Shaping a helical minibinder against ribosomal protein uL23

This site on the bacterial large ribosomal subunit protein uL23 poses a mixed chemical problem. Aromatic and aliphatic side chains lie among charged groups and stretches of loop, so a binder has to cover nonpolar surface without stranding polar atoms away from water. All structures and effects described here are predictions, and none rests on a binding measurement.

Target sequence: MKDPYSIIVKPHITEKSVALSYGSDRIKDEAELVRKYTFIVNRDANKIEIKQAIEAIYNKAINVTDVRTIKVLGKKRRRGQSTGYEPDRKKAIITLAKGQMLEDYGV

Starting minibinder, 81 residues: SAAMEMYIKRLAFLQEVRITGLEDRIRRGADKEEVIRRMLKFYNRHRRLLETEEARDPRVRRLIEDFLAEIERMIAELRRQ

Co-folded model of the target and the binder:
Amino acid sequence: MKDPYSIIVKPHITEKSVALSYGSDRIKDEAELVRKYTFIVNRDANKIEIKQAIEAIYNKAINVTDVRTIKVLGKKRRRGQSTGYEPDRKKAIITLAKGQMLEDYGV
Amino acid sequence: SAAMEMYIKRLAFLQEVRITGLEDRIRRGADKEEVIRRMLKFYNRHRRLLETEEARDPRVRRLIEDFLAEIERMIAELRRQ
């Protein structure tokens, strides 16, 4: 397995991603909540690598049951007198086994 | 060593998670005092890391000190509002 920190770049925090991390408001029992978390990942990472990397970073006590990936196009960027493109990135939405949550995911 | 490299990467990753989450709470207009309490929780947690053996590594010590300084800056900025 590749270095997990070369696969998982950083959390992706938006109103939608935070809402997903709370799970369904219709489920009152925390043990039954299914939480989803969003990260920016290496654009070349596949779903298996993403699952393994998250489980390695947060210890194997958590189980990733699903990974959905979304392409994020790089933006044009200026820095002083030079212009360059940010690299394309991949967004990953991971689903944890019911009742599990990630420590310190910003919420 | 390889273990120290992984520790450093994990610490930096967790710092990014915490900073990003705090910035999001501020952007969304979360209660100022609640955000400051969360900032202090992370601050104190990182201060305790300075007492660990891993903090003997100057890269680890620098990461911790930079995080503490960033949290202090964020608290000061929030209180000026």
């Amino acid at each position: 397995m590749k270095d997990p920190y070369s696969i998982i770049v950083k959390p992706h925090i938006t109103e939608k991603s935070v809402a997903l991390s709370y799970g369904s408001d219709r489920i009152k029992d925390e043990a039954e909540l299914v939480r989803k978390y969003t990260f920016i990942v290496n654009r070349d990472a596949n779903k298996i690598e993403i699952k393994q990397a998250i489980e390695a970073i947060y210890n194997k006590a958590i189980n990733v049951t699903d990974v959905r990936t979304i392409k994020v196009l790089g933006k044009k960027r200026r820095r002083g007198q030079s212009t360059g493109y940010e690299p394309d990135r991949k967004k990953a939405i991971i689903t944890l086994a019911k009742g599990q949550m990630l420590e310190d995911y910003g919420v | 060593s390889a273990a120290m490299e992984m520790y450093i990467k994990r610490l930096a990753f967790l710092q990014e998670v915490r900073i990003t989450g705090l910035e999001d709470r501020i952007r969304r207009g979360a209660d100022k005092e609640e955000v400051i309490r969360r900032m202090l929780k992370f601050y104190n947690r990182h201060r305790r890391l300075l007492e660990t053996e891993e903090a003997r590594d100057p890269r680890v010590r620098r990461l911790i000190e930079d995080f503490l300084a960033e949290i202090e800056r964020m608290i000061a900025e929030l209180r000026r509002q």

Each mutant is made from the best design so far, called the baseline, and compared with it.

What does V17F, in the binder's first helix, do? The starting design has no reliable placement on the target, so Val17 has no assignable partners.

Result: Predicted affinity decreases. The mutant cannot be placed reliably either, so contacts offer no explanation.

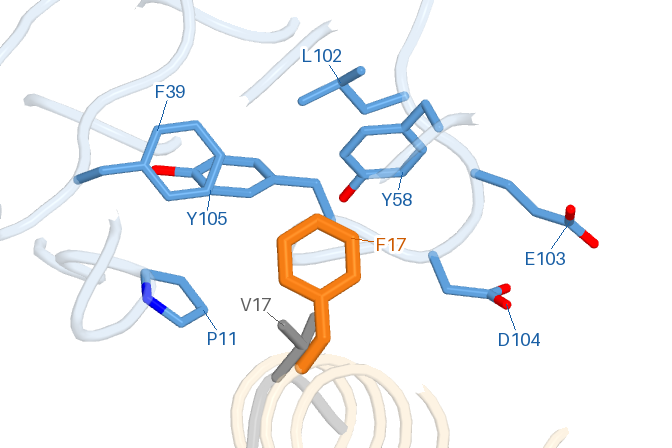
V17F with target Pro11, Phe39, Tyr58 and Leu102 to Tyr105, the old side chain in gray, the new in orange and the target residues in blue. Here and below, any dashes link polar atoms that lie close in one sampled model; a bond that most other predictions lack is treated as absent in the text.

How does G21Q fare? It adds a polar side chain to the first helix at Gly21, whose partners are likewise unknown.

Result: The calculation disfavors it. No clear binding mode emerges to interpret, and the starting design remains the baseline.

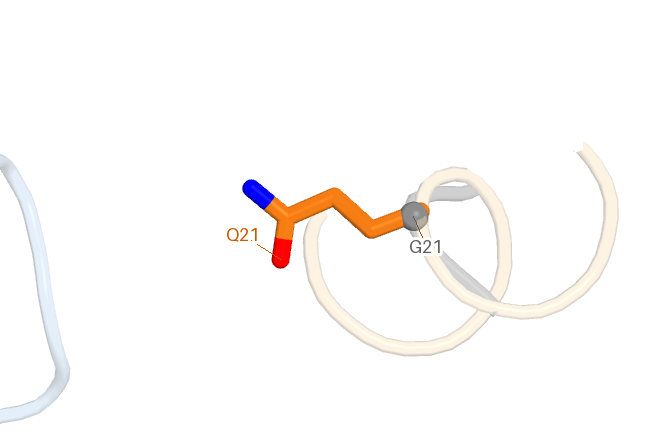
G21Q, with the old binder laid onto the new pose and no target residue near enough to draw.

What happens when G21M and D24E are made together? Neither Gly21 nor Asp24, a turn apart on the first helix, has defined contacts.

Result: The pair is predicted to improve binding and becomes the baseline. The binder now takes a definite position, with its Met21 against target Ile13, Val18 and Tyr105, and its Glu24 against target Ile13. Longer side chains may reach this nonpolar patch, and replacing glycine may steady the helix, but neither substitution can be credited alone.

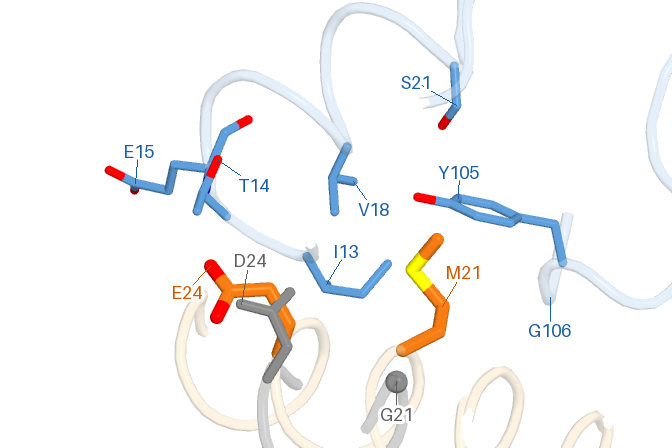
G21M and D24E with target Ile13, Val18 and Tyr105.

What about T20V with R38M? Binder Thr20 touches target Ile13, while Arg38, on the binder's second helix, lies against target Gly106 and Val107 and hydrogen bonds to their backbone.

Result: Predicted affinity is about the same, and neither substitution is kept. Val20 still meets target Ile13, Met38 touches only target Gly106, and binder Val17 and Phe42 gain contact with target Asp104. The added packing may offset the lost hydrogen bonds.

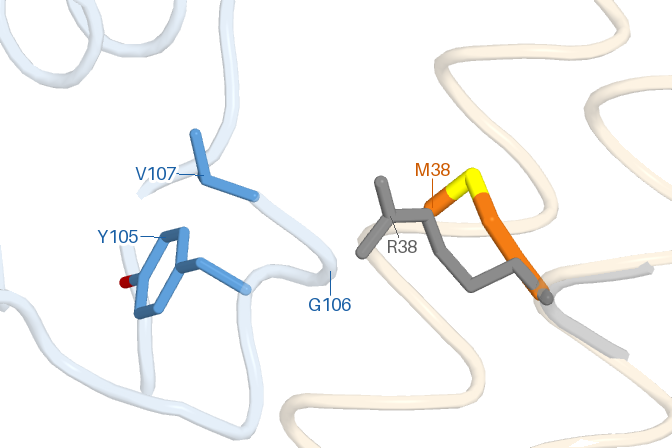
R38M with target Tyr105, Gly106 and Val107.

How does the binder respond to V17L with R38Y? Its Val17 rests on target Pro11 and Tyr105, and its Arg38 bonds to the target's C-terminal backbone.

Result: The calculation shows no real preference, so the baseline stands. Leu17 keeps both partners and, like binder Phe42, gains target Asp104. Tyr38 touches target Gly106 and Val107 but hydrogen bonds only to the former. Arginine thus seems dispensable at position 38.

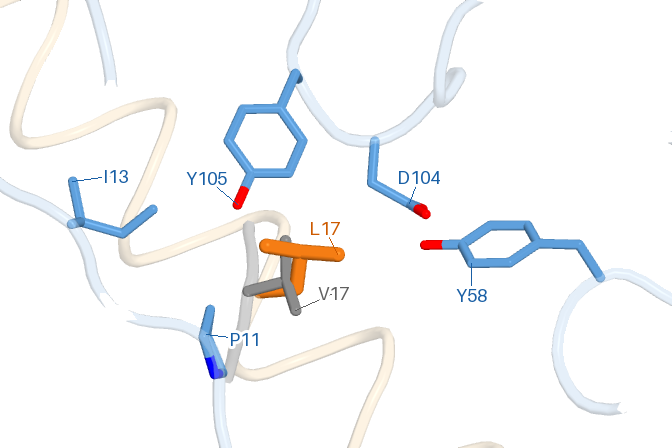
V17L with target Pro11, Asp104 and Tyr105.

What follows from R18N? Arg18, on the binder's first helix, forms a salt bridge with target Asp104.

Result: Predicted binding is essentially unchanged, and Arg18 stays. Asn18 touches target Asp104 without the bridge. Binder Arg38 also loses its hydrogen bond to target Val107, and binder Arg45 its bridge to target Glu103. These polar links may be worth little because water competes for them.

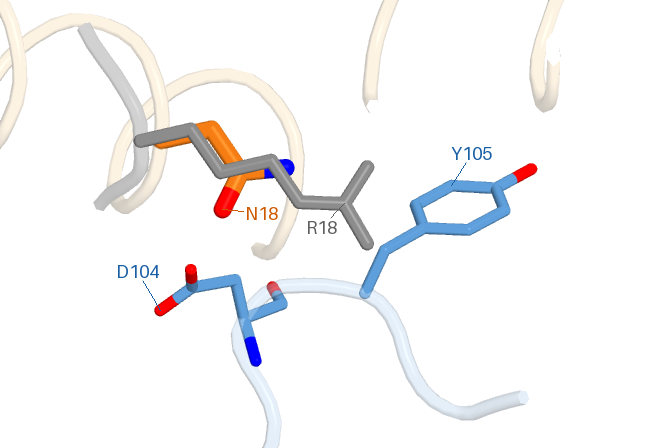
R18N with target Asp104 and Tyr105.

What does A30E do in the loop between the binder's first two helices? Ala30 makes no consistent contact with the target.

Result: Predicted affinity increases, and A30E joins the baseline. Glu30 hydrogen bonds to target Tyr22, probably because its carboxylate can reach a hydroxyl group that alanine cannot engage.

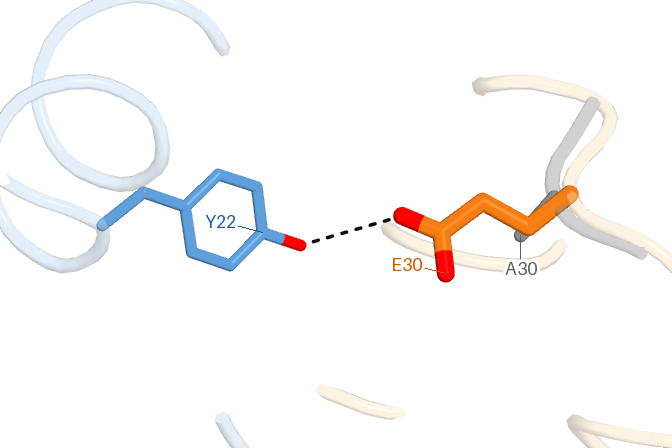
A30E with target Tyr22.

How does E24I compare? Binder Glu24 now lies against two nonpolar residues, target Ile13 and Val18.

Result: The substitution is predicted to impair binding. Ile24 keeps both partners, while binder Phe13 gains target Pro11 and binder Phe42 gains target Gly106, so the contacts do not explain the decline. Glutamate may better suit a partly exposed helical position.

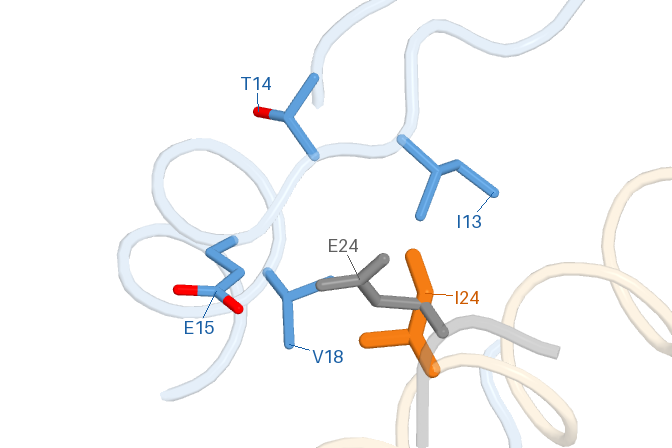
E24I with target Ile13, Thr14, Glu15 and Val18.

What comes of combining F13R with R18N? Phe13, on the binder's first helix, sits among target Tyr5, Ile8, Lys10, Phe39 and Ile57, and binder Arg18 pairs with target Asp104.

Result: Predicted affinity decreases sharply, and the binder loses its defined placement. R18N alone was neutral on an earlier baseline, so suspicion falls on putting a charge into a largely hydrophobic pocket, although F13R is not tested alone.

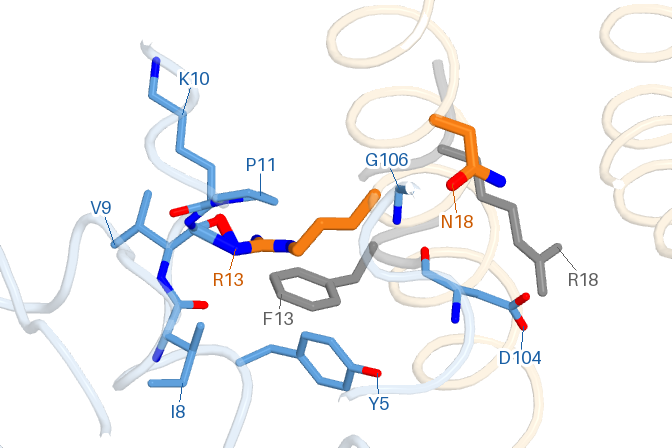
F13R and R18N with target Tyr5, Ile8, Lys10 and Asp104.

What is the effect of T20F? Thr20, on the binder's first helix, touches only target Ile13.

Result: This mutant is disfavored by the calculation. Phe20 reaches target Pro11 as well as Ile13, but binder Phe13, Glu16 and Met21 lose touch with target Phe39, Pro11 and Val18, respectively. The ring seems to displace its neighbors in a way the smaller valine does not.

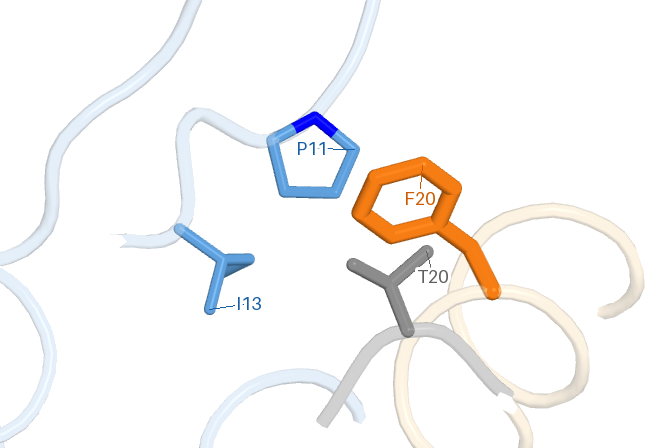
T20F with target Pro11 and Ile13.

How does F13I fare? It keeps a nonpolar residue where binder Phe13 meets the pocket around target Tyr5, Ile8, Phe39 and Ile57.

Result: It is predicted to impair binding severely, leaving no dependable pose. Hydrophobicity alone appears insufficient, and the pocket probably needs the reach and flat shape of the ring.

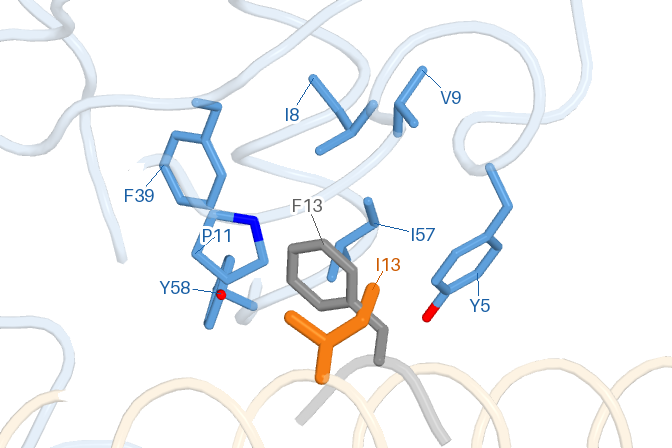
F13I with target Tyr5, Ile8, Phe39 and Ile57.

What does R18Y do? It puts an uncharged ring where binder Arg18 bridges to target Asp104.

Result: Predicted affinity holds about level, and the baseline is retained. Tyr18 has no lasting partner. Binder Met21 trades target Val18 for Tyr37, binder Thr20 leaves target Ile13, and binder Arg25 gains a hydrogen bond to target Ser21 and a salt bridge to target Glu103. Gains and losses plausibly cancel.

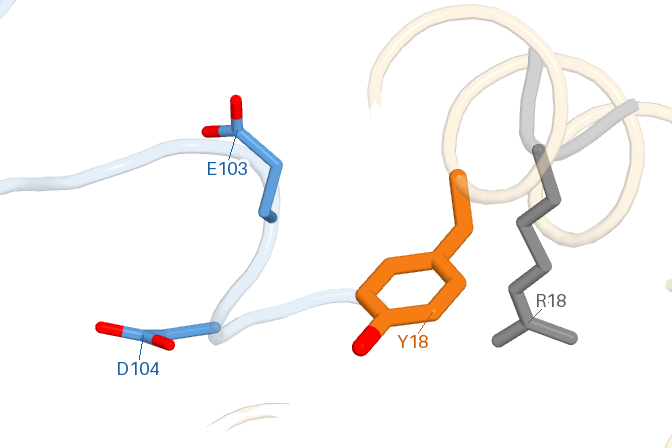
R18Y with target Glu103 and Asp104.

What happens with R10V? Arg10, on the binder's first helix, leans on target Tyr5 and hydrogen bonds to the backbone of target Ile57.

Result: The calculation strongly disfavors it and finds no reliable arrangement for the complex. Valine is short and its side chain cannot donate a hydrogen bond, either of which could matter.

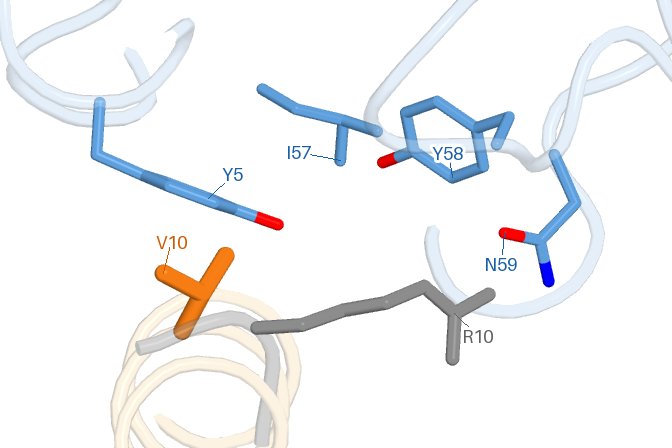
R10V laid onto the earlier design's pose, with target Tyr5, Ile57, Tyr58 and Asn59.

What about K9R, one position earlier? Binder Lys9 forms a salt bridge with target Asp3 and touches target Tyr5.

Result: Predicted affinity decreases. Arg9 makes the same interactions, so the contacts leave this loss unexplained.

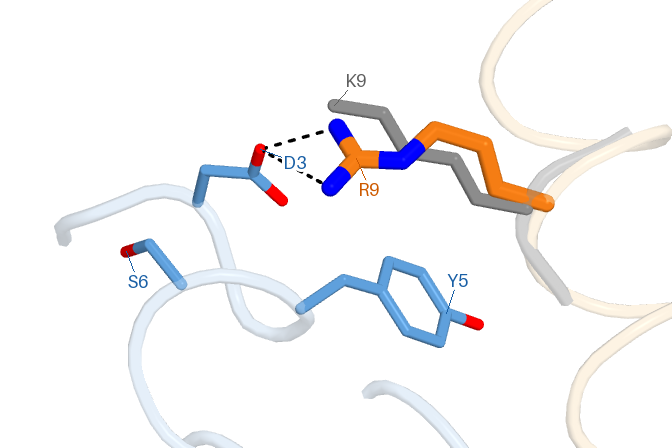
K9R with target Asp3, Tyr5 and Ser6.

How does R10L behave? Leucine offers a longer nonpolar side chain than valine where binder Arg10 meets target Tyr5 and the Ile57 backbone.

Result: A large drop in predicted affinity follows, with no well-defined pose. Taken with R10V, this suggests that the position needs arginine's long reach or its hydrogen bonding.

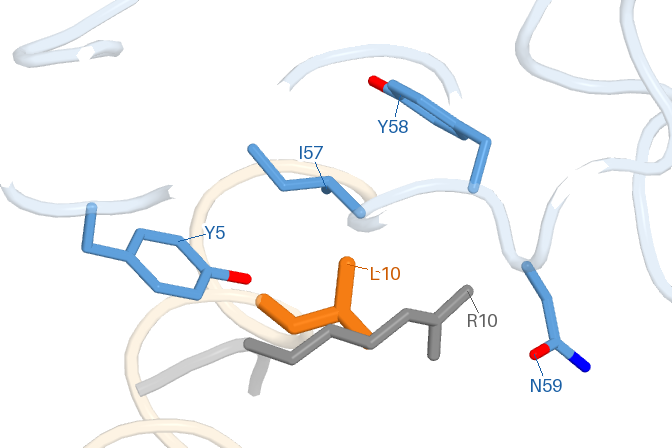
R10L with target Tyr5, Ile57, Tyr58 and Asn59.

What does V17F do in a baseline carrying G21M, D24E and A30E? Here binder Val17 contacts target Pro11 and Tyr105.

Result: It is favored by the calculation and carried forward. Phe17 nestles among target Pro11, Ile13, Tyr37, Phe39, Leu102 and Glu103. Binder Phe13 gains target Pro11 as binder Glu16 loses it, binder Leu14 reaches target Val107, and binder Arg18 bonds to the backbone of target Glu103. The same substitution was disfavored in the starting design, so the ring probably helps only once other contacts hold the helix in place.

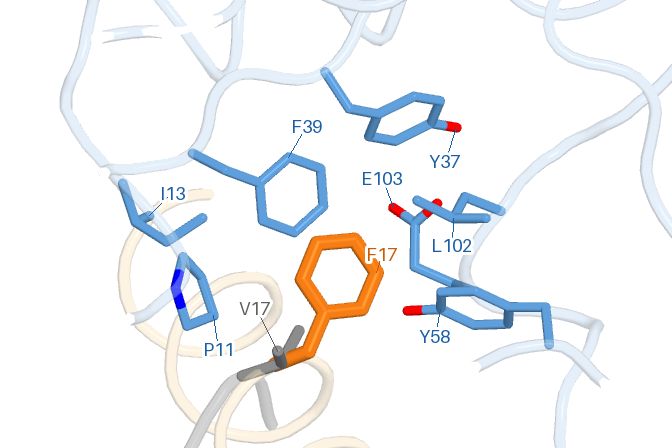
V17F with target Pro11, Ile13, Tyr37, Phe39, Leu102 and Glu103.

What follows from F13L with E16D? Binder Phe13 contacts target Tyr5, Ile8, Pro11, Phe39 and Ile57, while binder Glu16 only grazes target Pro11.

Result: The pair is predicted to impair binding greatly, and the placement becomes uncertain. Loss of the ring would fit the other mutants at position 13, but aspartate, a poor helix former, may contribute too.

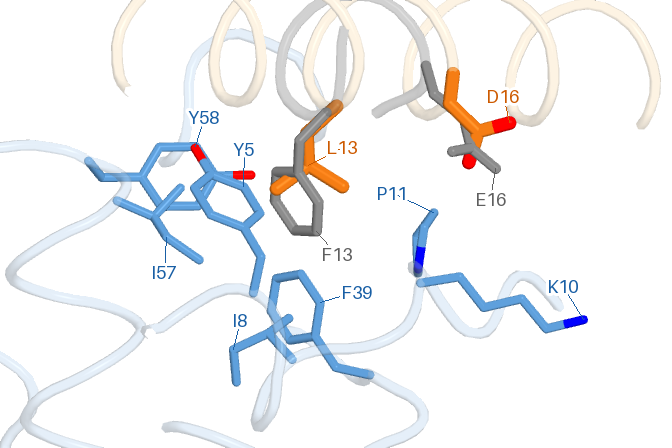
F13L and E16D with target Tyr5, Ile8, Pro11, Phe39 and Ile57.

How does L14I, a change of branching alone, compare? Leu14, on the binder's first helix, lies against target Tyr58, Gly106 and Val107.

Result: Predicted affinity increases, and L14I enters the baseline. Ile14 keeps the same partners. Binder Arg10 exchanges its hydrogen bond to the backbone of target Ile57 for one from its own backbone to target Tyr5, and binder Arg25 loses its bond to target Ser21. A snugger fit is possible, though the contacts do not establish it.

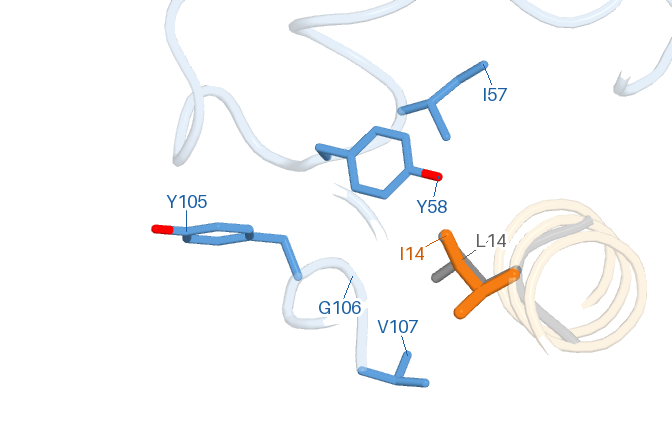
L14I with target Tyr58, Gly106 and Val107.

What is the effect of H46F? His46, on the binder's second helix, touches target Val107.

Result: The calculation heavily disfavors it, and no trustworthy pose remains. Histidine's smaller, polar ring may suit the end of the target chain, or it may support the binder's own fold.

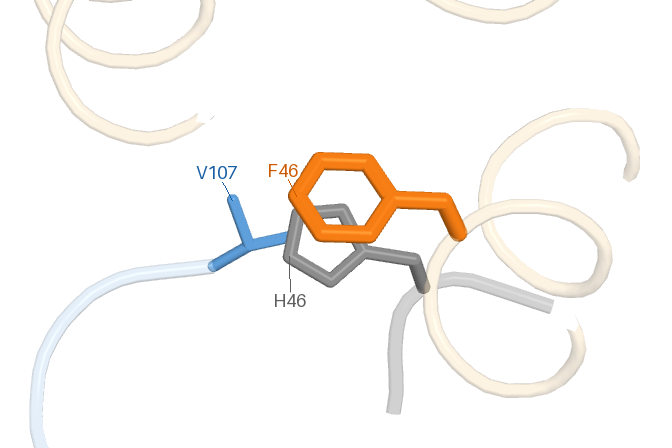
H46F with target Val107.

The best design carries L14I, V17F, G21M, D24E and A30E. It is predicted to bind far better than the start, with a confidently modelled interface.

Final sequence: SAAMEMYIKRLAFIQEFRITMLEERIRRGEDKEEVIRRMLKFYNRHRRLLETEEARDPRVRRLIEDFLAEIERMIAELRRQ

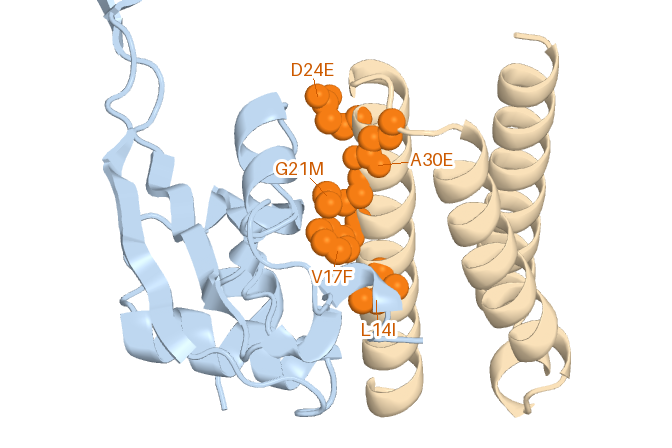
The final complex, with the target in pale blue, the binder in pale orange and the side chains that differ from the start as orange spheres.

The predictions favor a binder whose first helix presents a well-fitted nonpolar stripe. Its Phe13 fills the pocket of target Tyr5, Ile8, Phe39 and Ile57, and its Ile14 meets target Tyr58 and the C-terminus. Once the helix is seated, its Phe17 lies by target Pro11, Tyr37 and Leu102. Binder Met21 and Glu24, favored as a pair, cover target Ile13 and Val18.

Around that stripe, the calculation prefers polar binder residues: Lys9 near target Asp3, Arg10 reaching the target backbone, Glu30 at target Tyr22 and His46 beside target Val107. Binder positions 18 and 38 appear tolerant in the baselines where they are varied. The predictions argue most strongly against losing the ring at binder position 13, placing an aliphatic residue at 10 or placing phenylalanine at 46. They also disfavor a bulky ring at 20, isoleucine at 24 and arginine at 9.